Designing a nanobody against a Salinicoccus DUF1722 protein

One lysine stands out in this site on the DUF1722 domain-containing protein from Salinicoccus: two loops of the starting nanobody each reach it with an acidic side chain. All structures and binding changes here are computed, and none is measured.

Target sequence: MKERGRIEQLWAHEKYSVMYHSQSHYERIRAALKNEPTFETVVSLIESAKAVPPAQGSMTNAFDHMWGYFKNICNEAEKEQYREMKRAFLSGNIAGATLITFLHHLSEKYEVDYLLQSSLLQSEE

Starting nanobody: QVQLQESGGGLVQAGGSLRLSCAASGQTSDIETMGWFRQAPGKEREFVALISLLSGSTYYADSVQGRFTISRDNAETTVYLQMNSLKPEDTAVYYCAAAIDLFGTSERAYLYWGQGTQVTVSS

Computed backbone of the complex, before any changes:
Amino acid sequence: MKERGRIEQLWAHEKYSVMYHSQSHYERIRAALKNEPTFETVVSLIESAKAVPPAQGSMTNAFDHMWGYFKNICNEAEKEQYREMKRAFLSGNIAGATLITFLHHLSEKYEVDYLLQSSLLQSEE
Amino acid sequence: QVQLQESGGGLVQAGGSLRLSCAASGQTSDIETMGWFRQAPGKEREFVALISLLSGSTYYADSVQGRFTISRDNAETTVYLQMNSLKPEDTAVYYCAAAIDLFGTSERAYLYWGQGTQVTVSS
């Protein structure tokens, strides 16, 4: 149980980074989490996931998942800004780091602690 | 998107039991936690119980500990709330909720909500 608690803290910290890098690794790690893995196994799987160069699709999936926390609480200007930034990202006109910075700002503004502890959002510090 | 459908609510005498069900459909593969909240007339919605879909771990509000049990089916697309030793103060609309992250007792942690099912406990 203490090891499981460490694993869950690690997953909470790294999940969006994993998703950003690779959907297939995200799915493998979730399957492993259901089978009583060791902490070291989960660390190794996360490191393998983060070694995959991120693709536009996996990056977008991570952004949309984090955006879910804001879509029902943010204002209309922020909704429009997310839609426009996502369109620009998908067309290659802005980098993923721009969306990360925006989502980090929203997490601070709306005090979404779960996302503030995410390694993906902390990667720009 | 995820759709949640509650069932099993109704009228019951104090001391009785009810079992609520919540079926999840749609893009359910990313859900990590399912839970139950309730809202009595004139009160804020409050946490009741949660279950992790990754580990099966459960957590309960103090007011229901020992009387309510949350569980899931083998497919993990349906969760249940078994409510025993019901009291008039358990009267509320019960909402099923789902989160894409582990463990949250705050309603802000839950991205998907059902329509609610009424539970009425008569004295």

Numbering runs sequentially along each chain, without an antibody scheme. The lysine is target K15, which forms salt bridges with binder E32 in CDR1 and D101 in CDR3. Each trial makes substitutions in the baseline, the best binder so far.

1. What do S55T, D101Q, R108S and A109L mean for binding? Predicted binding is reduced. Neutral Q101 loses the salt bridge to target K15 and hydrogen bonds to Y16 and Y114, while S108 drops a hydrogen bond to the target's Y110 backbone. These losses probably outweigh the new contacts of T55 with target R4 and E8, and of L109 with target Y69.

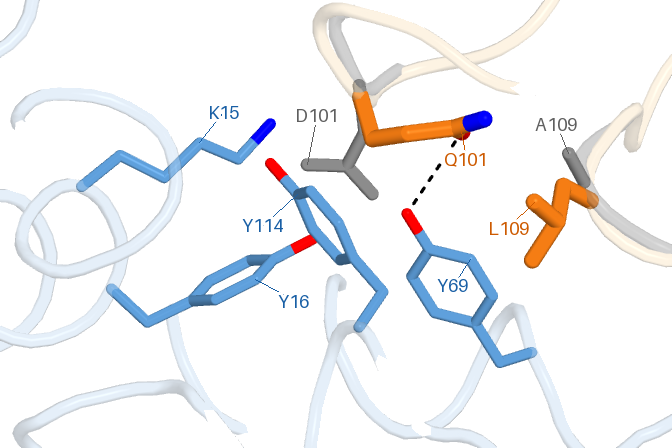
D101Q and A109L with target K15, Y16, Y69 and Y114, showing old side chains in gray, new ones in orange and target residues in blue. Throughout, dashed lines are the polar contacts of just the one model drawn; the text counts only contacts that most of the models share.

2. Would G104V with L111F be a step backward? No, it is a predicted step forward, and both enter the baseline. In CDR3, valine rests against target Y114, where glycine has no lasting contact, and phenylalanine takes over leucine's packing on target G68 and Y69. More nonpolar surface plausibly suits these tyrosines, though neither substitution can be credited alone.

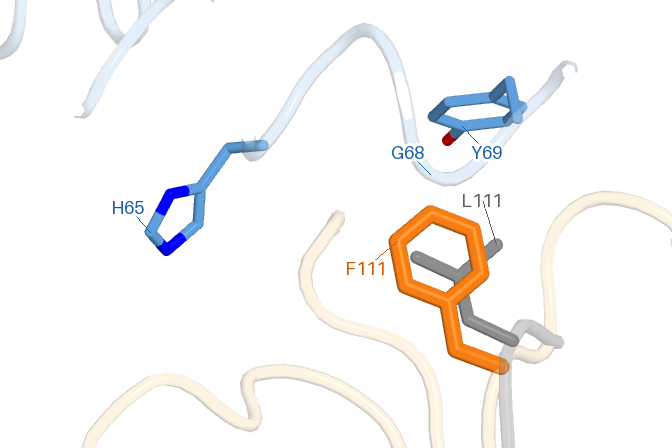
L111F with target H65, G68 and Y69.

3. Do S52P, L54G, S57R and L102F loosen the binder's hold? Yes, the modelled hold is much weaker. Glycine removes the CDR2 leucine that lies against target L33 and K34, and F102 only grazes target W11, whereas leucine meets both E8 and W11. Neither P52 nor R57 finds a steady partner. Lost packing and an altered loop shape may both contribute.

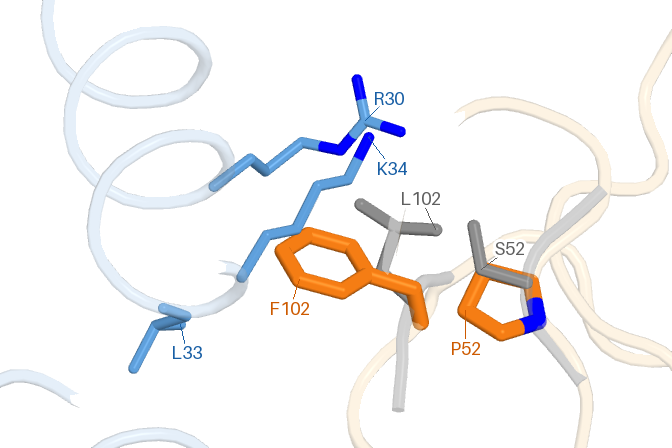
L102F and S52P with target R30, L33 and K34, the old binder overlaid on the new pose.

4. What affinity change is expected from I100T with A109L? A large decrease. In the baseline, these CDR3 side chains lie against target H65 and Y69 respectively, and the I100 backbone bonds to target K15. The variant cannot be placed reliably, so its contacts offer no explanation.

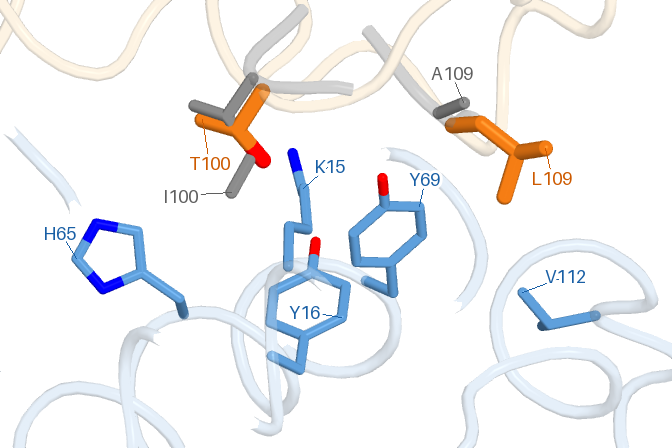
I100T and A109L with target K15, Y16, H65, Y69 and V112.

5. What is the consequence of A109G with F111L? Weaker predicted binding. Without alanine's methyl group, binder position 109 merely brushes target Y69, and L111 keeps its contact with target Y69 but loses G68. Binder D101 also stops packing against target Y69 and Y114, suggesting that the smaller residues loosen CDR3's fit.

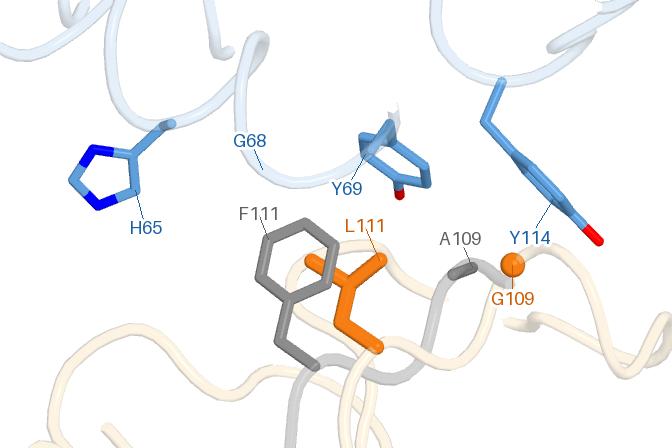
F111L and A109G with target H65, G68, Y69 and Y114.

6. Would F103L set the binder back? No, predicted binding improves, and L103 joins the baseline. Both side chains lie against target E8 from CDR3, and binder S57 gains a hydrogen bond to that glutamate. The smaller leucine may let neighboring groups settle better around it.

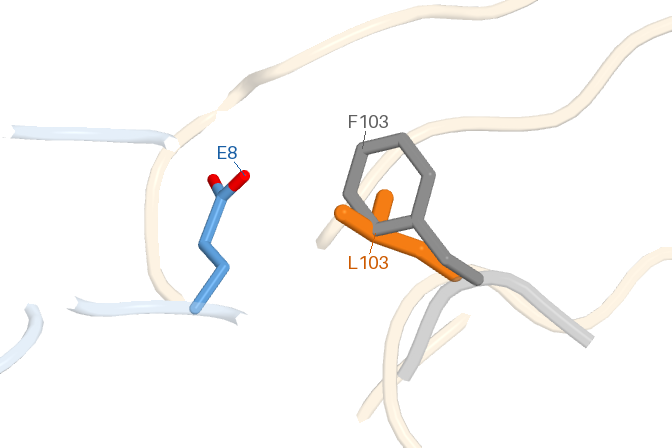
F103L with target E8.

7. Does E32L weaken the hold on the target? Yes, the predicted hold is greatly reduced. The binder's glutamate forms salt bridges with target K15 and R30 and a hydrogen bond with W11. Leucine's side chain can make none of these, and the variant has no dependable pose. This strongly suggests that the two positive charges need an acidic partner.

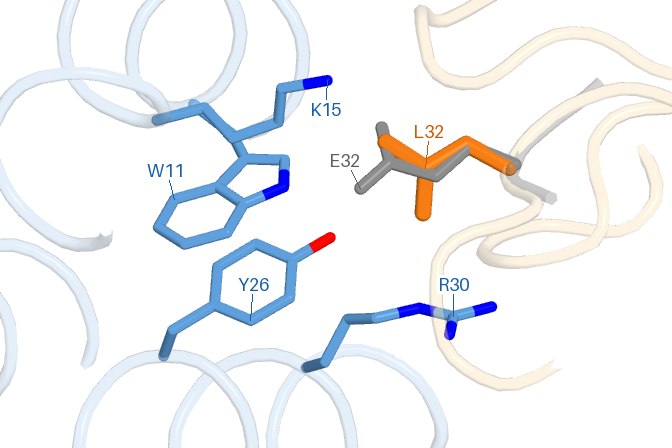
E32L with target W11, K15, Y26 and R30.

8. How is affinity expected to change with S55L? Hardly at all, so the baseline stands. Serine in CDR2 hydrogen-bonds to target E8 and, through its backbone, to R4. Leucine exchanges these bonds for packing against target R4, I7, E8 and L33, apparently an even trade.

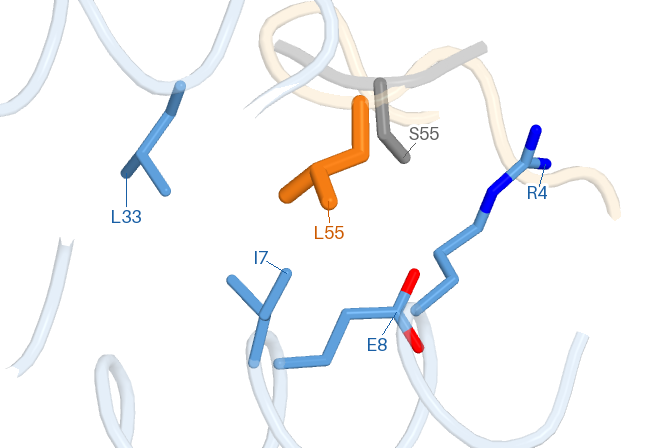
S55L with target R4, I7, E8 and L33.

9. What do I31L and S52N do to binding? It is essentially unaltered in the prediction, and the pair is not kept. Binder position 31 bonds to target R30 through its backbone with either side chain. N52 adds a hydrogen bond to target E8 that serine lacks, perhaps offset by binder S55 losing its packing against target R4.

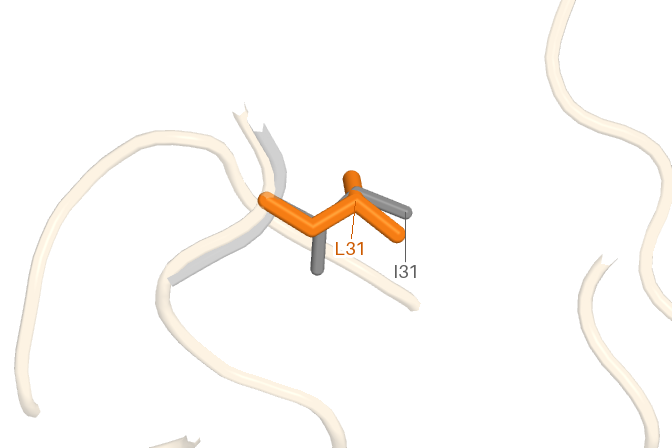
I31L, with no target residue near enough to draw.

10. Would I100E with A109M be a step backward? Yes, predicted binding worsens greatly. E100 retains the backbone bond to target K15 but replaces packing against H65 with a hydrogen bond, while M109 still meets target Y69. Removing water from a charged glutamate may cost more than the bond repays, though methionine's bulk could also matter.

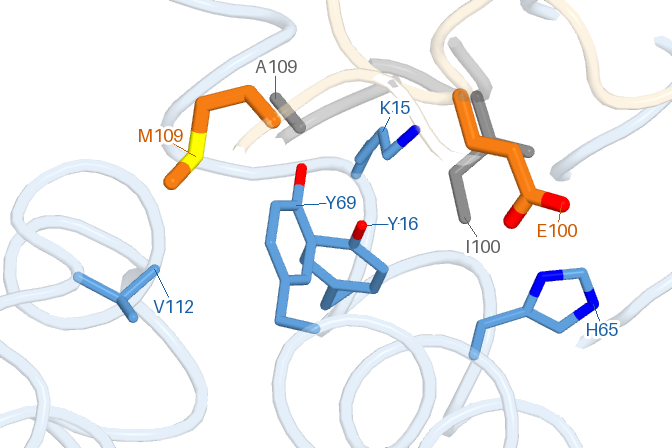
I100E and A109M with target K15, Y16, H65, Y69 and V112.

11. Do E32S, L54I, S55T and R108W reduce the binder's grip? Yes, the modelled grip is far weaker, and no reliable pose emerges. The original residues reach across the site, from target R4 and K34 to Y110. Given trial 7, removing the salt bridges from binder E32 to target K15 and R30 is a likely contributor.

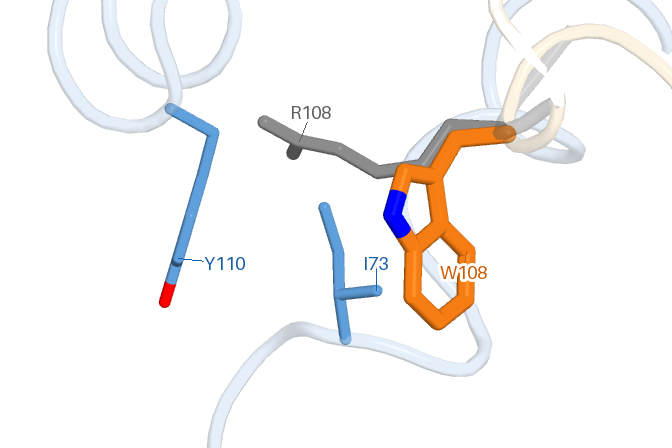
R108W with target I73 and Y110, the variant overlaid on the earlier design's pose.

12. What affinity change is expected from S29D? None to speak of, and the baseline stays. This CDR1 position bonds to target R30 through its backbone before and after. The added charge forms no salt bridge, which may be why it matters so little.

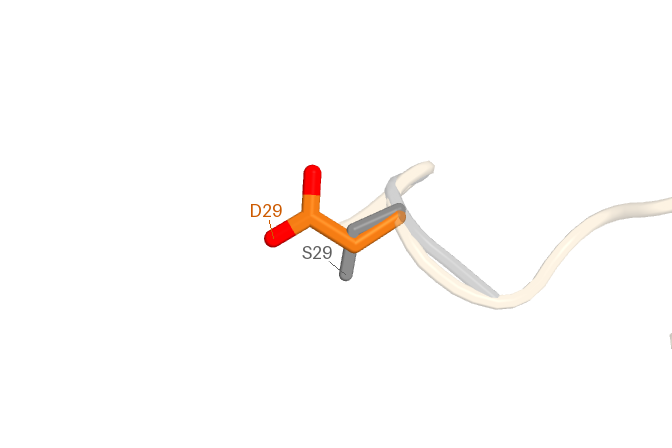
S29D, with no target residue close enough to show.

13. How does binding respond to S55Y with R108L? It is predicted to decline. Tyrosine lies against target R4, I7 and E8 without serine's hydrogen bonds. L108 touches target I73 but gives up arginine's bond to the target's Y110 backbone. The new packing seems not to cover the polar losses.

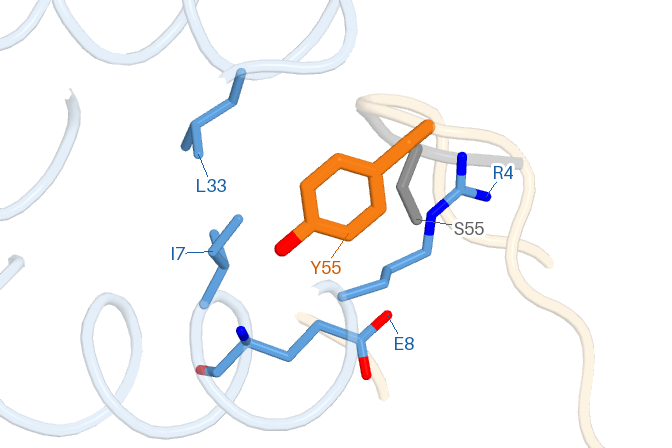
S55Y with target R4, I7, E8 and L33.

14. Would I100S, D101V, A109I and F111Y set the design back? Yes, computed binding is far worse. S100 loses the packing against target H65, and I109 that against target Y69. V101 still touches target Y114 but cannot supply aspartate's salt bridge or hydrogen bonds. Y111 preserves phenylalanine's contacts, so the other CDR3 substitutions look the likelier causes.

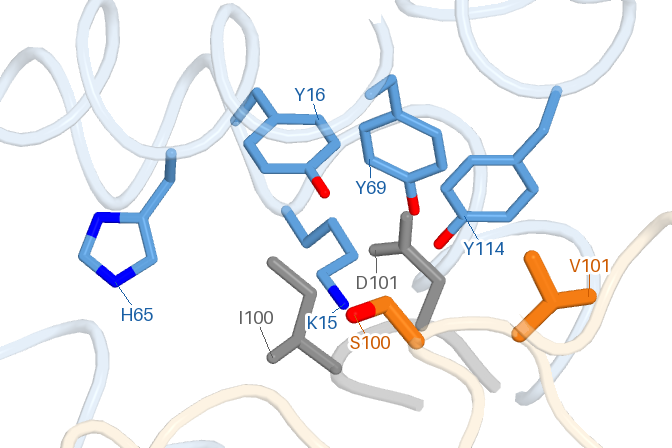
D101V and I100S with target K15, Y16, H65, Y69 and Y114.

15. Do I31L, S55T, D101A and F111Y loosen the hold? Yes, the predicted hold drops sharply. L31 and T55 retain most of the earlier contacts, but A101 gives up the polar links to target K15, Y16 and Y69, and Y111 only skims target G68 and N72. The damage probably lies in CDR3.

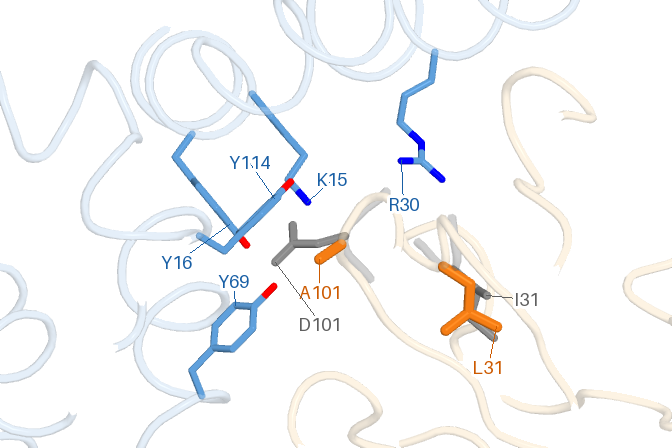
D101A and I31L with target K15, Y16, R30, Y69 and Y114.

16. What affinity change is expected from S29D, S52N, S55L and L102I? An increase, and all four enter the baseline. D29 keeps its backbone bond to target R30, and N52 gains a hydrogen bond to target E8, as does binder Y59. L55 trades serine's bonds for packing across target R4, I7, E8, L33 and P37, while I102 reaches target W11 as well as E8. The first three substitutions appear in earlier trials with little effect, so the gain could come from I102 or from the combination.

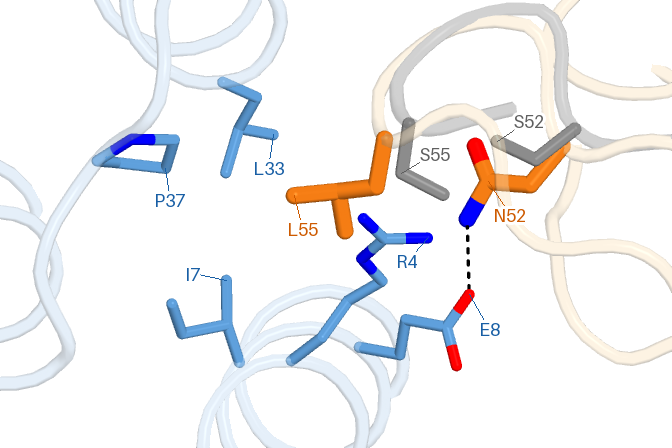
S55L and S52N with target R4, I7, E8, L33 and P37.

17. What follows from L55S, L103P, V104G and F111A? Greatly reduced predicted binding, with no trustworthy pose. The replaced side chains cover the target's I7 and L33 patch, E8 and Q9, Y114, and G68 and Y69 respectively. Stripping away so much packing is a plausible cause, and proline may also distort CDR3.

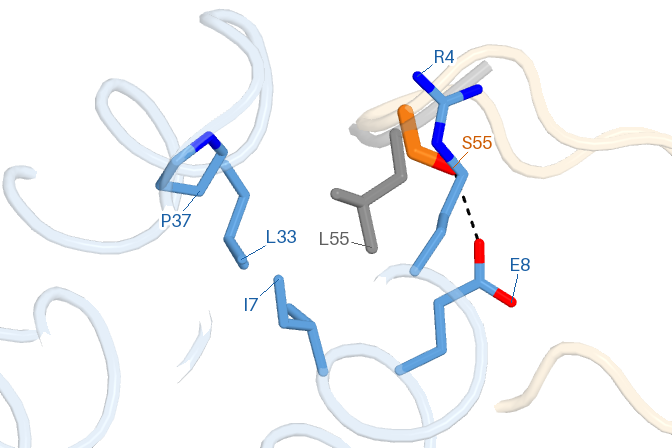
L55S with target R4, I7, E8, L33 and P37.

18. Would D29Y, E32Y, D101Y and A109Y be a step backward? Yes, a large one in the prediction, and the variant's position on the target is uncertain. Both acidic partners of target K15 disappear, and four bulky rings may be hard to accommodate.

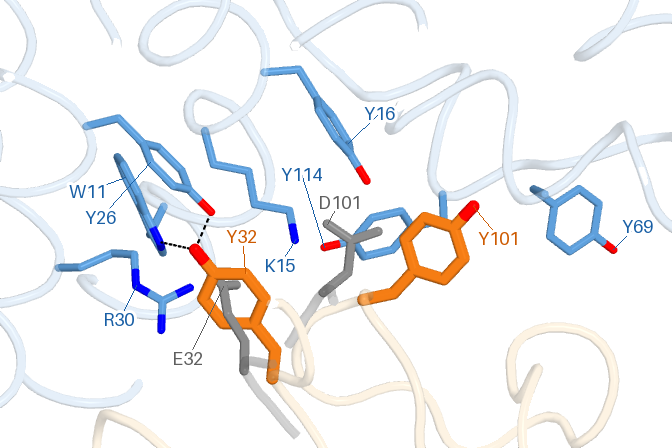
D101Y and E32Y with target W11, K15, Y16, Y26, R30, Y69 and Y114.

The best design comes from trial 16 and carries S29D, S52N, S55L, L102I, F103L, G104V and L111F. It is predicted to bind far better than the start, with a confidently modelled interface.

Final nanobody: QVQLQESGGGLVQAGGSLRLSCAASGQTDDIETMGWFRQAPGKEREFVALINLLLGSTYYADSVQGRFTISRDNAETTVYLQMNSLKPEDTAVYYCAAAIDILVTSERAYFYWGQGTQVTVSS

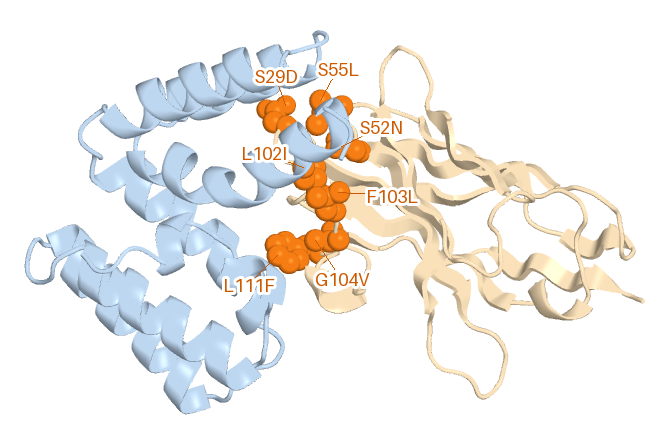
The final complex, with the target pale blue, the binder pale orange and side chains that differ from the start as orange spheres.

The predictions favor a binder with two acidic anchors: E32 for target W11, K15 and R30, and D101 for target K15, Y16, Y69 and Y114. The evidence is most direct for E32, since D101 changes only alongside other residues.

Around these anchors, they favor nonpolar packing: binder L54 and L55 around target L33, I100 on target H65, I102 and L103 by target E8, V104 on target Y114, and A109 and F111 on target Y69. Leucine does better than phenylalanine at position 103. Binder N52, S57 and Y59 supply hydrogen bonds to target E8, and R108 supplies one to the target's Y110 backbone.

The changes to avoid are removing either anchor's charge, making position 100 polar, cutting back the packing side chains, and replacing R108 or the small A109, although most of these cautions rest on grouped substitutions.